# A helical minibinder for a mitochondrial-like peptidyl-tRNA hydrolase 2

The target is a mitochondrial-like peptidyl-tRNA hydrolase 2 from a protostome, and the sequence used may cover only one domain.

Target sequence: MDVIVVCGNSVRKFVMGDDGLISSVLNFASSSQFLCGIAFGLFAAYKFRRYFTKPDRHVEVESENLYSDYGGDIKMVIVVRSDLKMGKGKIAAQCAHAAVKAFRIAEELCPSLLLTWLENGEPKVVVRTESENDLLALRKAAQEVGLIAALIQDAGRTQIAPGSRTVLGVGPGPSELIDQVTGHLKLC

The starting design is a helical minibinder of 92 residues: MSRRARRRVRRFLEFMRYMAVNRIAFYLKEGASPDEIERKVAETLRERIELFIEKHKDDPDGKLFKSAVRNFDVENLVKKLAARIERLRRKQ

The predicted pose of the binder on its target:
């Protein structure tokens, strides 16, 4: 049995949403170009309205027991090679790549764990390591304990050699396993 | 069995797939044979099943959890996943 959390009546009723918005737009409809844009927008909104109203199950009440079923809080750790001396912007972009790649893998493998991580604010910690060999050893250790290990290679745009391994995304996964792999590392 | 209990079992088994895929990938990179992979990965999954059963032994649905997860065919899961992962890896 699905537990439905009603986000008040607003989600269910579309209070002023579709009907009120459509009426307001039609009252502005005095030019043919404006009407064409509105028709396309209404068509797209109609095609996708199922996604806006379908997952009322998103806010299923999950007990704290579900976190213990996985082995602790769900988190992600991103490991950055500090030896590469990447600039702030490049570090940020590489960490974003790692998070997106790990997200997509988790979505395929275990969407319920991913949902748990999302609902708790996507806890992420960024830590550092000092060499490519250490980064690859961490990837190996993560996979050995059964965690997602999303390795990012630089496309060779600037500053460092093409194909350099820059960042490792570990998880999202239970903190019990995450800490076995990355718990000794210092914050970036 | 309540719908809530079925969801917990389903979510646990889903996580078994998560762990299995990553461990299979590890052993493939280490050059392990298919039989080695099946044995080592299945062993880990069975350990997680026993931990899940123990954690929930006092749950009102605990007997149901035990029945649902102990009958899960861990070996078949690992065999099918390993074959699929190896095929995908070779196409890379």
């Amino acid at each position: 049995m699905d537990v439905i959390v009603v986000c008040g009546n607003s989600v269910r009723k579309f209070v002023m949403g579709d009907d009120g918005l459509i009426s307001s737009v039609l009252n502005f409809a005095s030019s043919s170009q404006f009407l064409c844009g509105i028709a396309f927008g209404l068509f797209a909104a109609y095609k996708f309205r199922r996604y806006f109203t379908k997952p009322d199950r998103h806010v299923e009440v999950e007990s704290e027991n579900l976190y213990s079923d996985y082995g602790g809080d769900i988190k992600m750790v991103i490991v950055v090679r500090s030896d590469l001396k990447m600039g702030k912007g490049k570090i940020a972009a590489q960490c974003a790549h790692a998070a997106v790649k790990a997200f997509r893998i988790a979505e395929e493998l275990c969407p319920s764990l991913l949902l748990t991580w999302l609902e708790n604010g996507e806890p992420k910690v960024v830590v550092r390591t000092e060499s490519e060999n250490d980064l690859l050893a961490l990837r190996k250790a993560a996979q050995e304990v059964g965690l997602i290990a999303a390795l990012i290679q630089d496309a060779g745009r600037t500053q460092i050699a093409p194909g350099s391994r820059t960042v490792l995304g570990v998880g999202p996964g239970p903190s019990e396993l995450i800490d076995q792999v990355t718990g000794h590392l210092k914050l970036c | 069995m309540s719908r809530r209990a079925r969801r917990r079992v389903r979510r646990f088994l889903e996580f078994m797939r998560y762990m299995a895929v990553n461990r299979i990938a590890f052993y493939l990179k280490e050059g392990a044979s298919p039989d080695e992979i099946e044995r080592k990965v299945a062993e880990t999954l069975r350990e997680r099943i026993e931990l899940f059963i123990e954690k929930h032994k006092d749950d009102p649905d605990g007997k149901l959890f035990k029945s649902a997860v102990r009958n899960f065919d861990v070996e078949n899961l690992v065999k099918k996943l390993a074959a699929r992962i190896e095929r995908l890896r070779r196409k890379q």

The site combines several helices and loops of the target. Its middle is largely nonpolar, formed by Leu109, Cys110, Leu113, Leu147, Ile148 and Pro174, with Ser112 alongside. Glu62, Asp69 and Glu176 supply negative charge around it, and a helix at one end carries Arg139, Lys140, Gln143 and Glu144. The binder lays its first helix across this surface, while its second reaches the region around target Asp69 and Glu176.

Every structure and outcome here is a computed prediction, and none comes from an assay. All mutations are in the binder, and each design is made from and compared with the parent, meaning the best design up to that point.

## The charged ends of the site

Design 1 combines R3E and K29E, for a predicted gain. Binder Lys29 hydrogen-bonds to target Gln143 but sits near the like charge of Arg139, whereas Glu29 forms a salt bridge with that arginine. Position 3 has no stable contact in either form. Turning repulsion into attraction is the likely explanation, although the pose shifts and the mutations are not tested separately. This design becomes the parent.

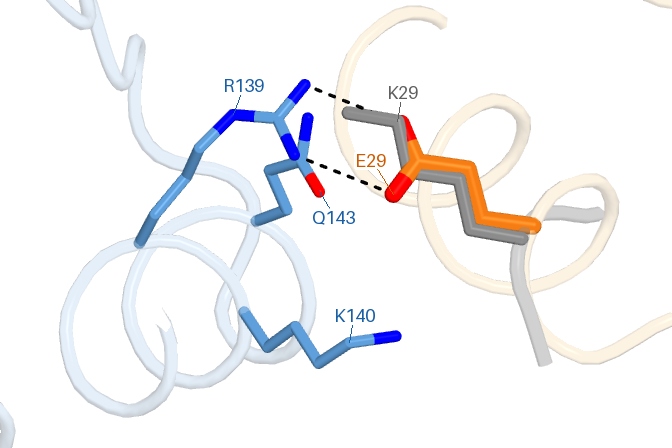
K29E beside target Arg139, Lys140 and Gln143, with the old side chain gray, the new one orange and target residues blue. In every panel, a dashed line is a polar contact in that particular model; the text goes by what most predictions agree on, which may be fewer bonds.

Design 2, with R8K and K55Q, leaves the prediction essentially unchanged. Binder Lys8 keeps the arginine's salt bridge to target Asp69 while giving up contact with Asn65. Binder Lys55 rests against target Ser68, and Gln55 only grazes Ser68 and Gly71. Either basic side chain seems able to serve Asp69. The parent is retained.

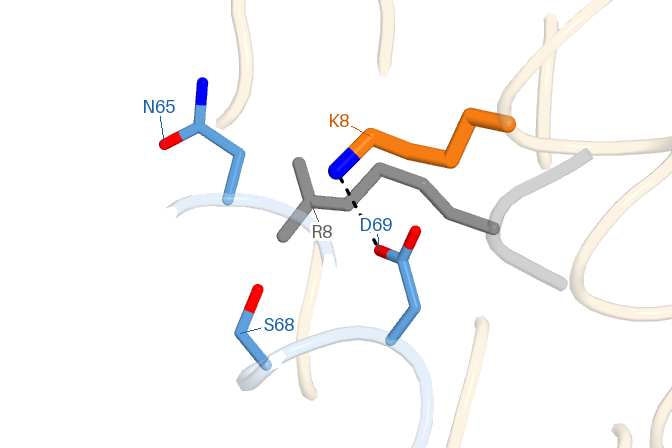
R8K with target Asn65, Ser68 and Asp69.

## The first helix across the site

Design 3 introduces Y18D and E30T, and the result is a large predicted loss. In the parent, binder Tyr18 lies among target Leu109, Cys110, Leu113, Leu147 and Ile148 and hydrogen-bonds to the backbone of Ile148 and Pro172. Binder Glu30 pairs with target Lys140. The variant cannot be placed reliably, so its contacts are unknown. A short, charged aspartate should suit those nonpolar surroundings poorly, and threonine cannot form a salt bridge.

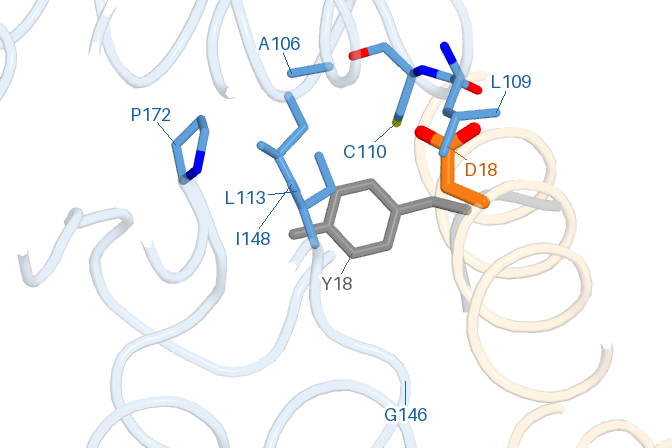
Y18D, overlaid on the parent's pose, with target Ala106, Leu109, Cys110, Leu113, Gly146, Ile148 and Pro172.

F26H and R48K, in design 4, make no real predicted difference. Binder His26 covers target Lys140, Gln143 and Glu144 as phenylalanine does, which suggests that a more polar ring of similar size fits. Binder Lys48 only brushes target Leu177, losing the arginine's salt bridge to Glu176 and hydrogen bond to the Tyr70 backbone. Some packing against target Asp69 and Glu144 also goes, so these outer contacts appear to have some slack. Neither mutation is kept.

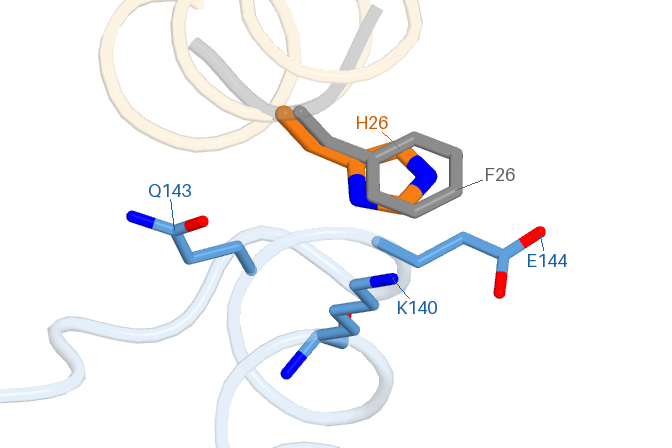
F26H with target Lys140, Gln143 and Glu144.

Design 5 pairs R8G with E14M and suffers a large predicted loss. The parent's Glu14 touches target Cys110 and hydrogen-bonds to the side chain and backbone of Ser112, while its Arg8 pairs with target Asp69. Methionine cannot replace a carboxylate's hydrogen bonding, and glycine removes the charge and tends to weaken helices. Either could be responsible, and no dependable pose is available to separate them.

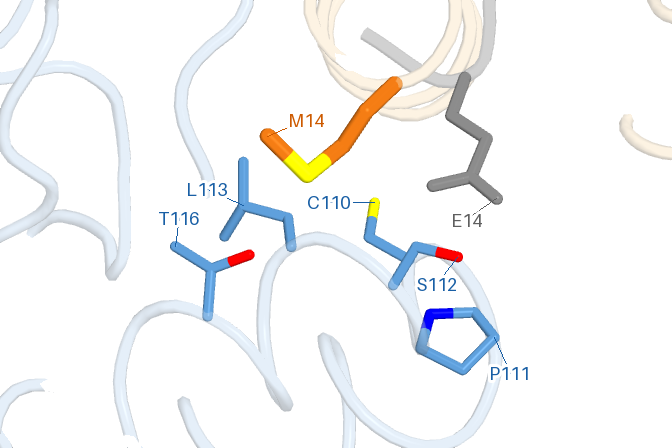
E14M with target Cys110, Pro111, Ser112, Leu113 and Thr116.

With R4E and F12S, design 6 shows a predicted loss. Binder Arg4 lies against target Glu62 and binder Phe12 skims Asp69, but neither replacement keeps a stable contact. The pose shifts and binder Arg8 leaves target Asn65 and Asp69, while binder Val9 and Ile85 meet target Leu42 and Leu21, respectively. An acid facing this acidic region may be unfavorable, though removing the phenylalanine could also unsettle the helix.

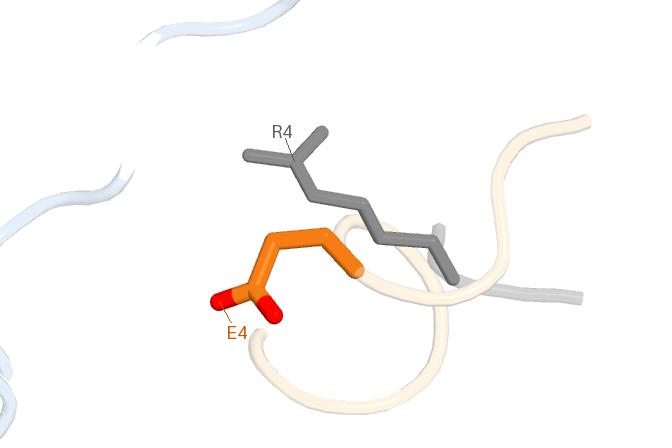
R4E, with the parent overlaid on the new pose and no target residue near enough to draw.

Design 7 carries F15V and E29D and is predicted to be level with the parent, which stays. Binder Phe15 contacts target Tyr70, Leu113 and Pro174, while Val15, in a different pose, meets Pro174 and Leu177. The shorter Asp29 loses the salt bridge to target Arg139. The contacts do not explain why this costs so little, and they caution against treating that bridge as essential.

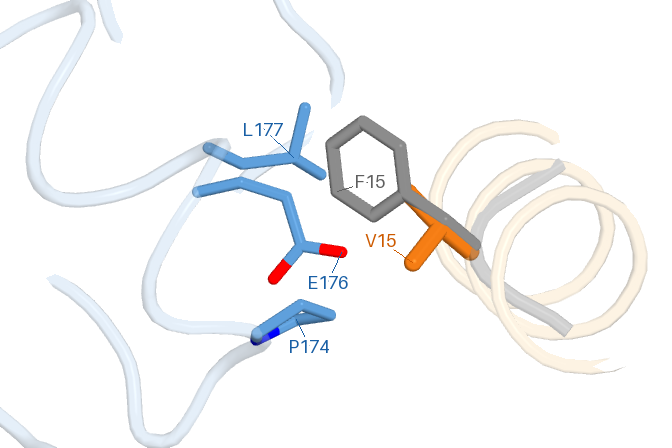
F15V with target Pro174, Glu176 and Leu177, the parent overlaid on the new pose.

R7K and E14F bring a large predicted loss in design 8. Binder Lys7 does not maintain the arginine's salt bridge to target Glu62. Binder Phe14 cannot hydrogen-bond to target Ser112 and lies instead against Tyr67, Tyr70, Leu113 and Pro174 in a different pose. That new nonpolar contact apparently fails to compensate for the polar interactions removed.

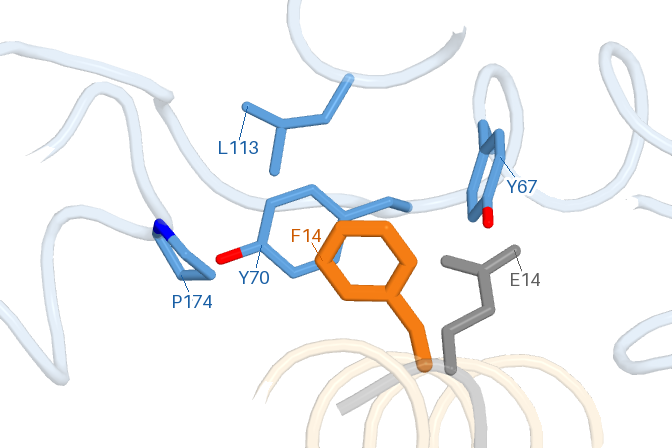
E14F with target Tyr67, Tyr70, Leu113 and Pro174, the parent overlaid on the new pose.

## Around target Glu144, Gly146 and Glu176

Design 9 makes R23Q and K55R, giving a predicted gain. Binder Gln23 preserves the arginine's contact with target Glu144, including the backbone hydrogen bond, but no longer touches Gly146. Binder position 55 trades contact with target Ser68 for a salt bridge to Glu176. As the pose shifts, binder Met19 settles against target Leu177 and binder His56 against Asp69. Arginine's reach and broad charged tip plausibly help, but the gain belongs to the pair. This is the new parent.

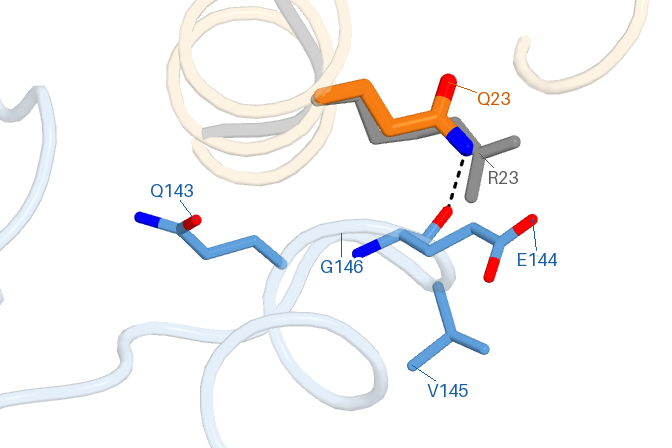
R23Q with target Gln143, Glu144, Val145 and Gly146, the parent overlaid on the new pose.

A predicted loss follows from M19I and Q23F in design 10. Binder position 19 moves from target Leu177 to Gly146. Binder Phe23 spreads over target Glu144, Val145 and Gly146 but cannot donate glutamine's hydrogen bond. Binder Asn22 also loses target Ile148, and binder Arg48 switches its backbone partner from target Tyr70 to Val145. The exposed backbone at target Glu144 may prefer a polar donor to a ring.

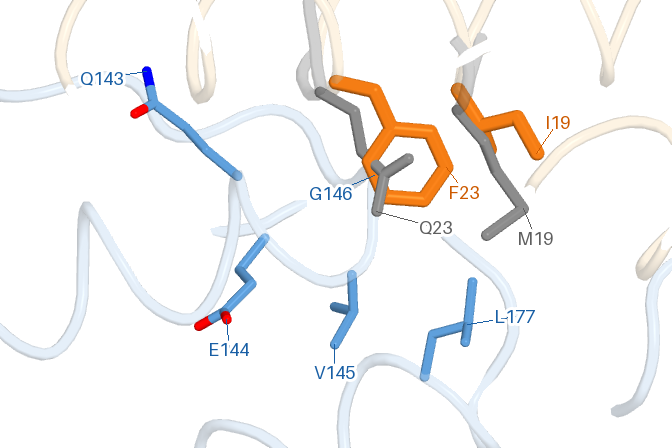
Q23F and M19I with target Gln143, Glu144, Val145, Gly146 and Leu177.

## The middle of the site and its surroundings

Design 11, carrying Y18F and L77R, gives a large predicted loss. Binder Phe18 still touches target Leu109, Cys110 and Ile148, but loses Leu113, Leu147 and the hydrogen bonds to the Ile148 and Pro172 backbone. The salt bridge from binder Arg7 to target Glu62 also goes. The missing hydroxyl is the natural suspect. Position 77, in the binder's fourth helix, has no stable target contact, though arginine there could disturb the fold.

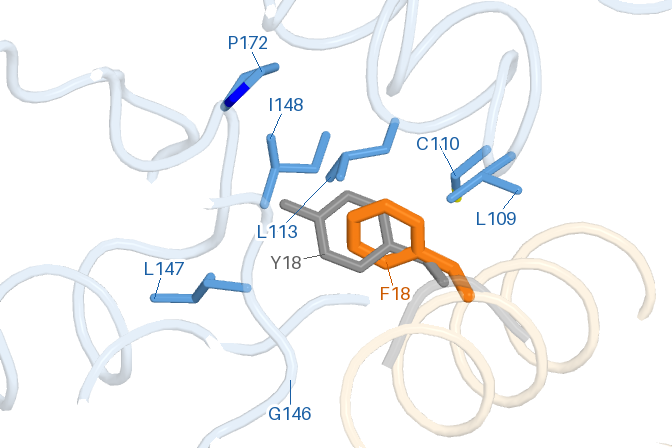
Y18F with target Leu109, Cys110, Leu113, Gly146, Leu147, Ile148 and Pro172.

In design 12, L13R and E14Y produce a large predicted loss. Position 13 stays clear of the target. Binder Tyr14 lies against target Tyr67, abandoning glutamate's contacts with Cys110, Pro111 and Ser112. Binder Arg8, Arg11 and Tyr18 lose contacts too, while Arg48 finds target Gln180. Glu14 may therefore help position the whole helix.

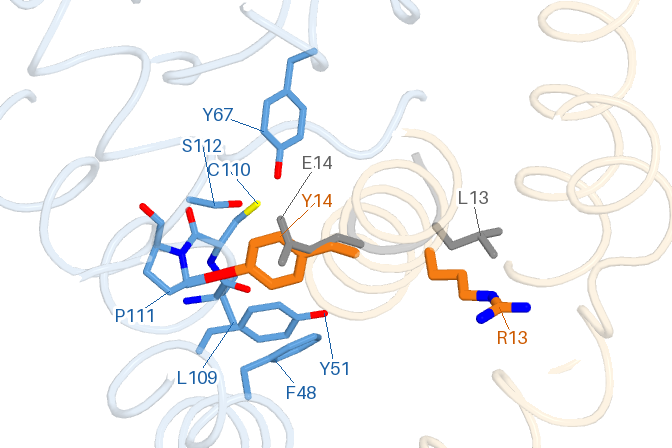
E14Y and L13R with target Phe48, Tyr51, Tyr67, Leu109, Cys110, Pro111 and Ser112, the parent overlaid on the new pose.

Design 13 tries M19V and K80E, with no clear predicted change. Binder Val19 gives up target Leu177 and only grazes Val145 and Gly146, and position 80 has no lasting target contact either way. Methionine's contact thus looks dispensable, which points more toward Q23F as the cause of the loss in design 10. The parent stands.

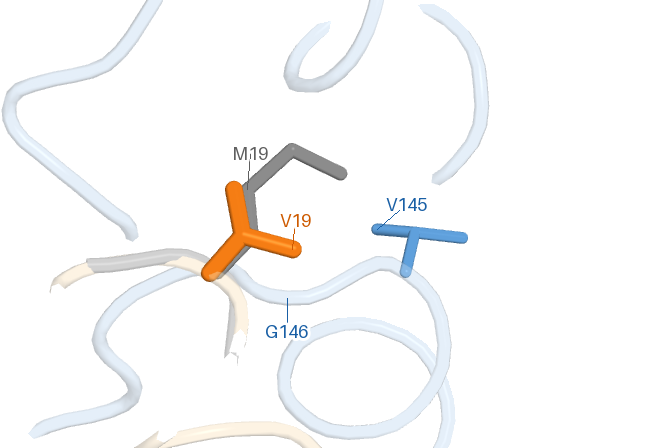
M19V with target Val145 and Gly146, the parent overlaid on the new pose.

For design 14, L13Y and E14K, the outcome is a large predicted loss. Position 13 again makes no stable contact. The binder takes a different pose, with Lys14 against target Tyr67 and the hydrogen bonds to Ser112 gone. Methionine, phenylalanine, tyrosine and lysine at position 14 all accompany large losses. Each comes with another mutation, but the common thread suggests that this spot needs glutamate's hydrogen-bond-accepting carboxylate.

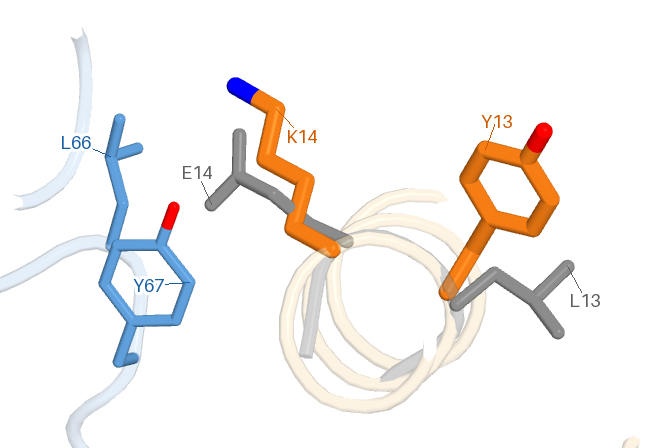
E14K and L13Y with target Leu66 and Tyr67, the parent overlaid on the new pose.

## The rim and the second helix

A25N and L81I leave design 15 about even with the parent in the prediction, and neither is adopted. Binder Ala25 lightly touches target Cys7 and Gln143, and Asn25 only Cys7. Binder Ile81 picks up a faint contact with target Phe14. Such marginal contacts seem to contribute little.

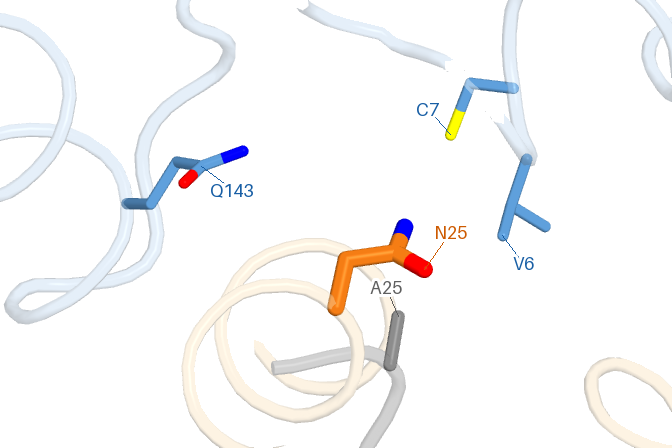
A25N with target Val6, Cys7 and Gln143.

Design 16 introduces F26W and L51F, at a large predicted loss. Binder Trp26 keeps target Gln143 but loses Lys140 and Glu144. Binder Phe51 presses against target Gly71 and Glu176, where leucine only skims Glu176. In the shifted pose, binder Glu14 loses its hydrogen bond to the target Ser112 backbone, and binder Tyr18 parts from target Leu109. Extra bulk at either mutated position may lever the binder off its central contacts.

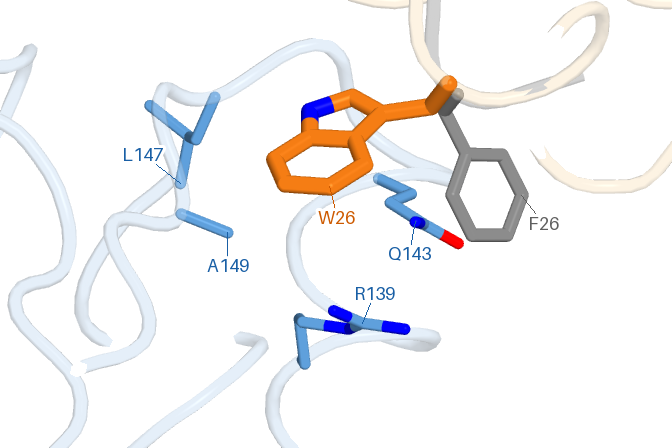
F26W with target Arg139, Gln143, Leu147 and Ala149, the parent overlaid on the new pose.

The prediction holds steady for design 17, with R17K and A25Q. Binder Lys17 rests against target Leu109, whereas the parent's arginine only brushes target Val25. Binder Gln25 makes slight contact with target Gln143. Both positions appear tolerant of these polar replacements, and the parent is kept.

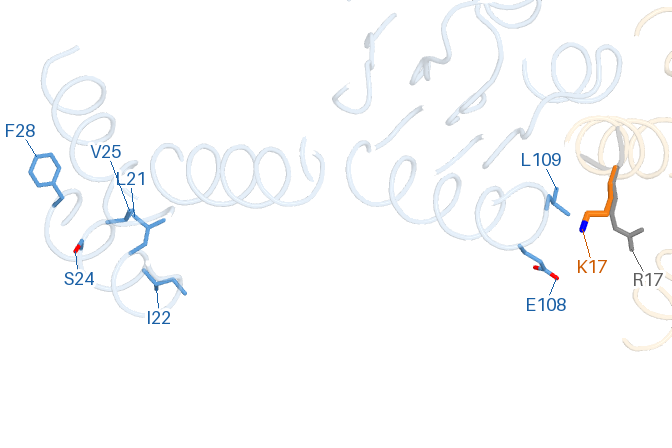
R17K with target Leu21, Ile22, Ser24, Val25, Phe28, Glu108 and Leu109.

Design 18 joins Y18F with R48N and incurs a large predicted loss. Binder Phe18 again lacks the backbone hydrogen bonds and the contacts with target Leu113 and Leu147. Binder Asn48 loses target Tyr70 and Glu176, and binder Glu14 lets go of the target Ser112 backbone. Lysine at position 48 gives up the same partners without evident cost in design 4, and Y18F accompanies a large loss in design 11 too. The tyrosine hydroxyl is therefore the likelier cause.

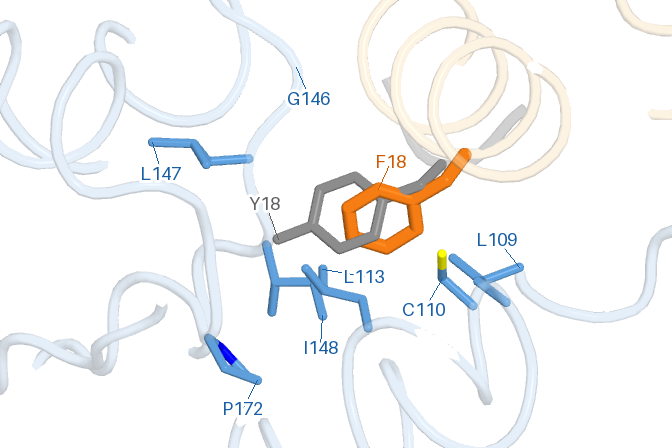
Y18F with target Leu109, Cys110, Leu113, Gly146, Leu147, Ile148 and Pro172.

## What the target wants

The best design overall is design 9, which carries R3E, R23Q, K29E and K55R. It is a large predicted gain over the start, and its interface is modelled with confidence.

Final sequence: MSERARRRVRRFLEFMRYMAVNQIAFYLEEGASPDEIERKVAETLRERIELFIERHKDDPDGKLFKSAVRNFDVENLVKKLAARIERLRRKQ

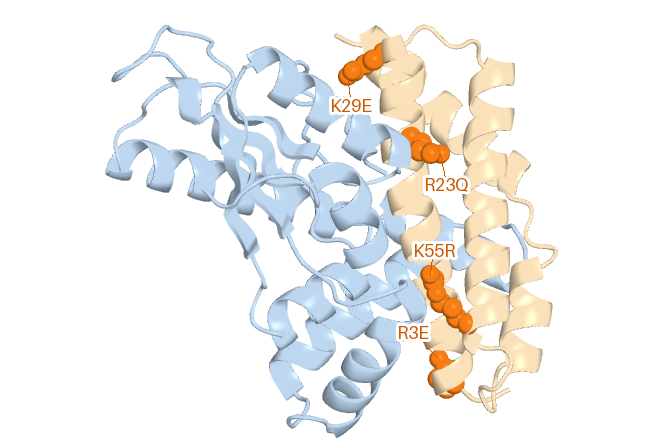
The final complex, with the target pale blue, the binder pale orange and side chains that differ from the start as orange spheres.

The predictions most strongly favor keeping binder Glu14 and Tyr18, though neither is mutated alone. Glutamate engages the side chain and backbone of target Ser112. Tyrosine supplies both a ring for the nonpolar surface and a hydroxyl for the backbone of target Ile148 and Pro172. Binder Phe15, Val21 and Asn22 surround them, with valine apparently acceptable at 15 in a different pose.

Toward the edges, the predictions favor complementary charge: basic binder residues at 7 and 11 for target Glu62, at 8 for Asp69 and at 55 for Glu176, and glutamates at 29 and 30 for target Arg139 and Lys140. Individual salt bridges, including that of binder Arg48, can sometimes be spared. Binder position 23 appears to suit a hydrogen-bond donor such as glutamine, and position 26 a ring the size of phenylalanine or histidine. Positions 17, 19 and 25 have some latitude.

The predictions disfavor replacing binder Glu14, removing the Tyr18 hydroxyl and enlarging positions 26 and 51 together. More tentatively, they argue against an acid at binder position 4 or a ring at 23. New nonpolar contact does not appear to repay the loss of the central hydrogen bonds.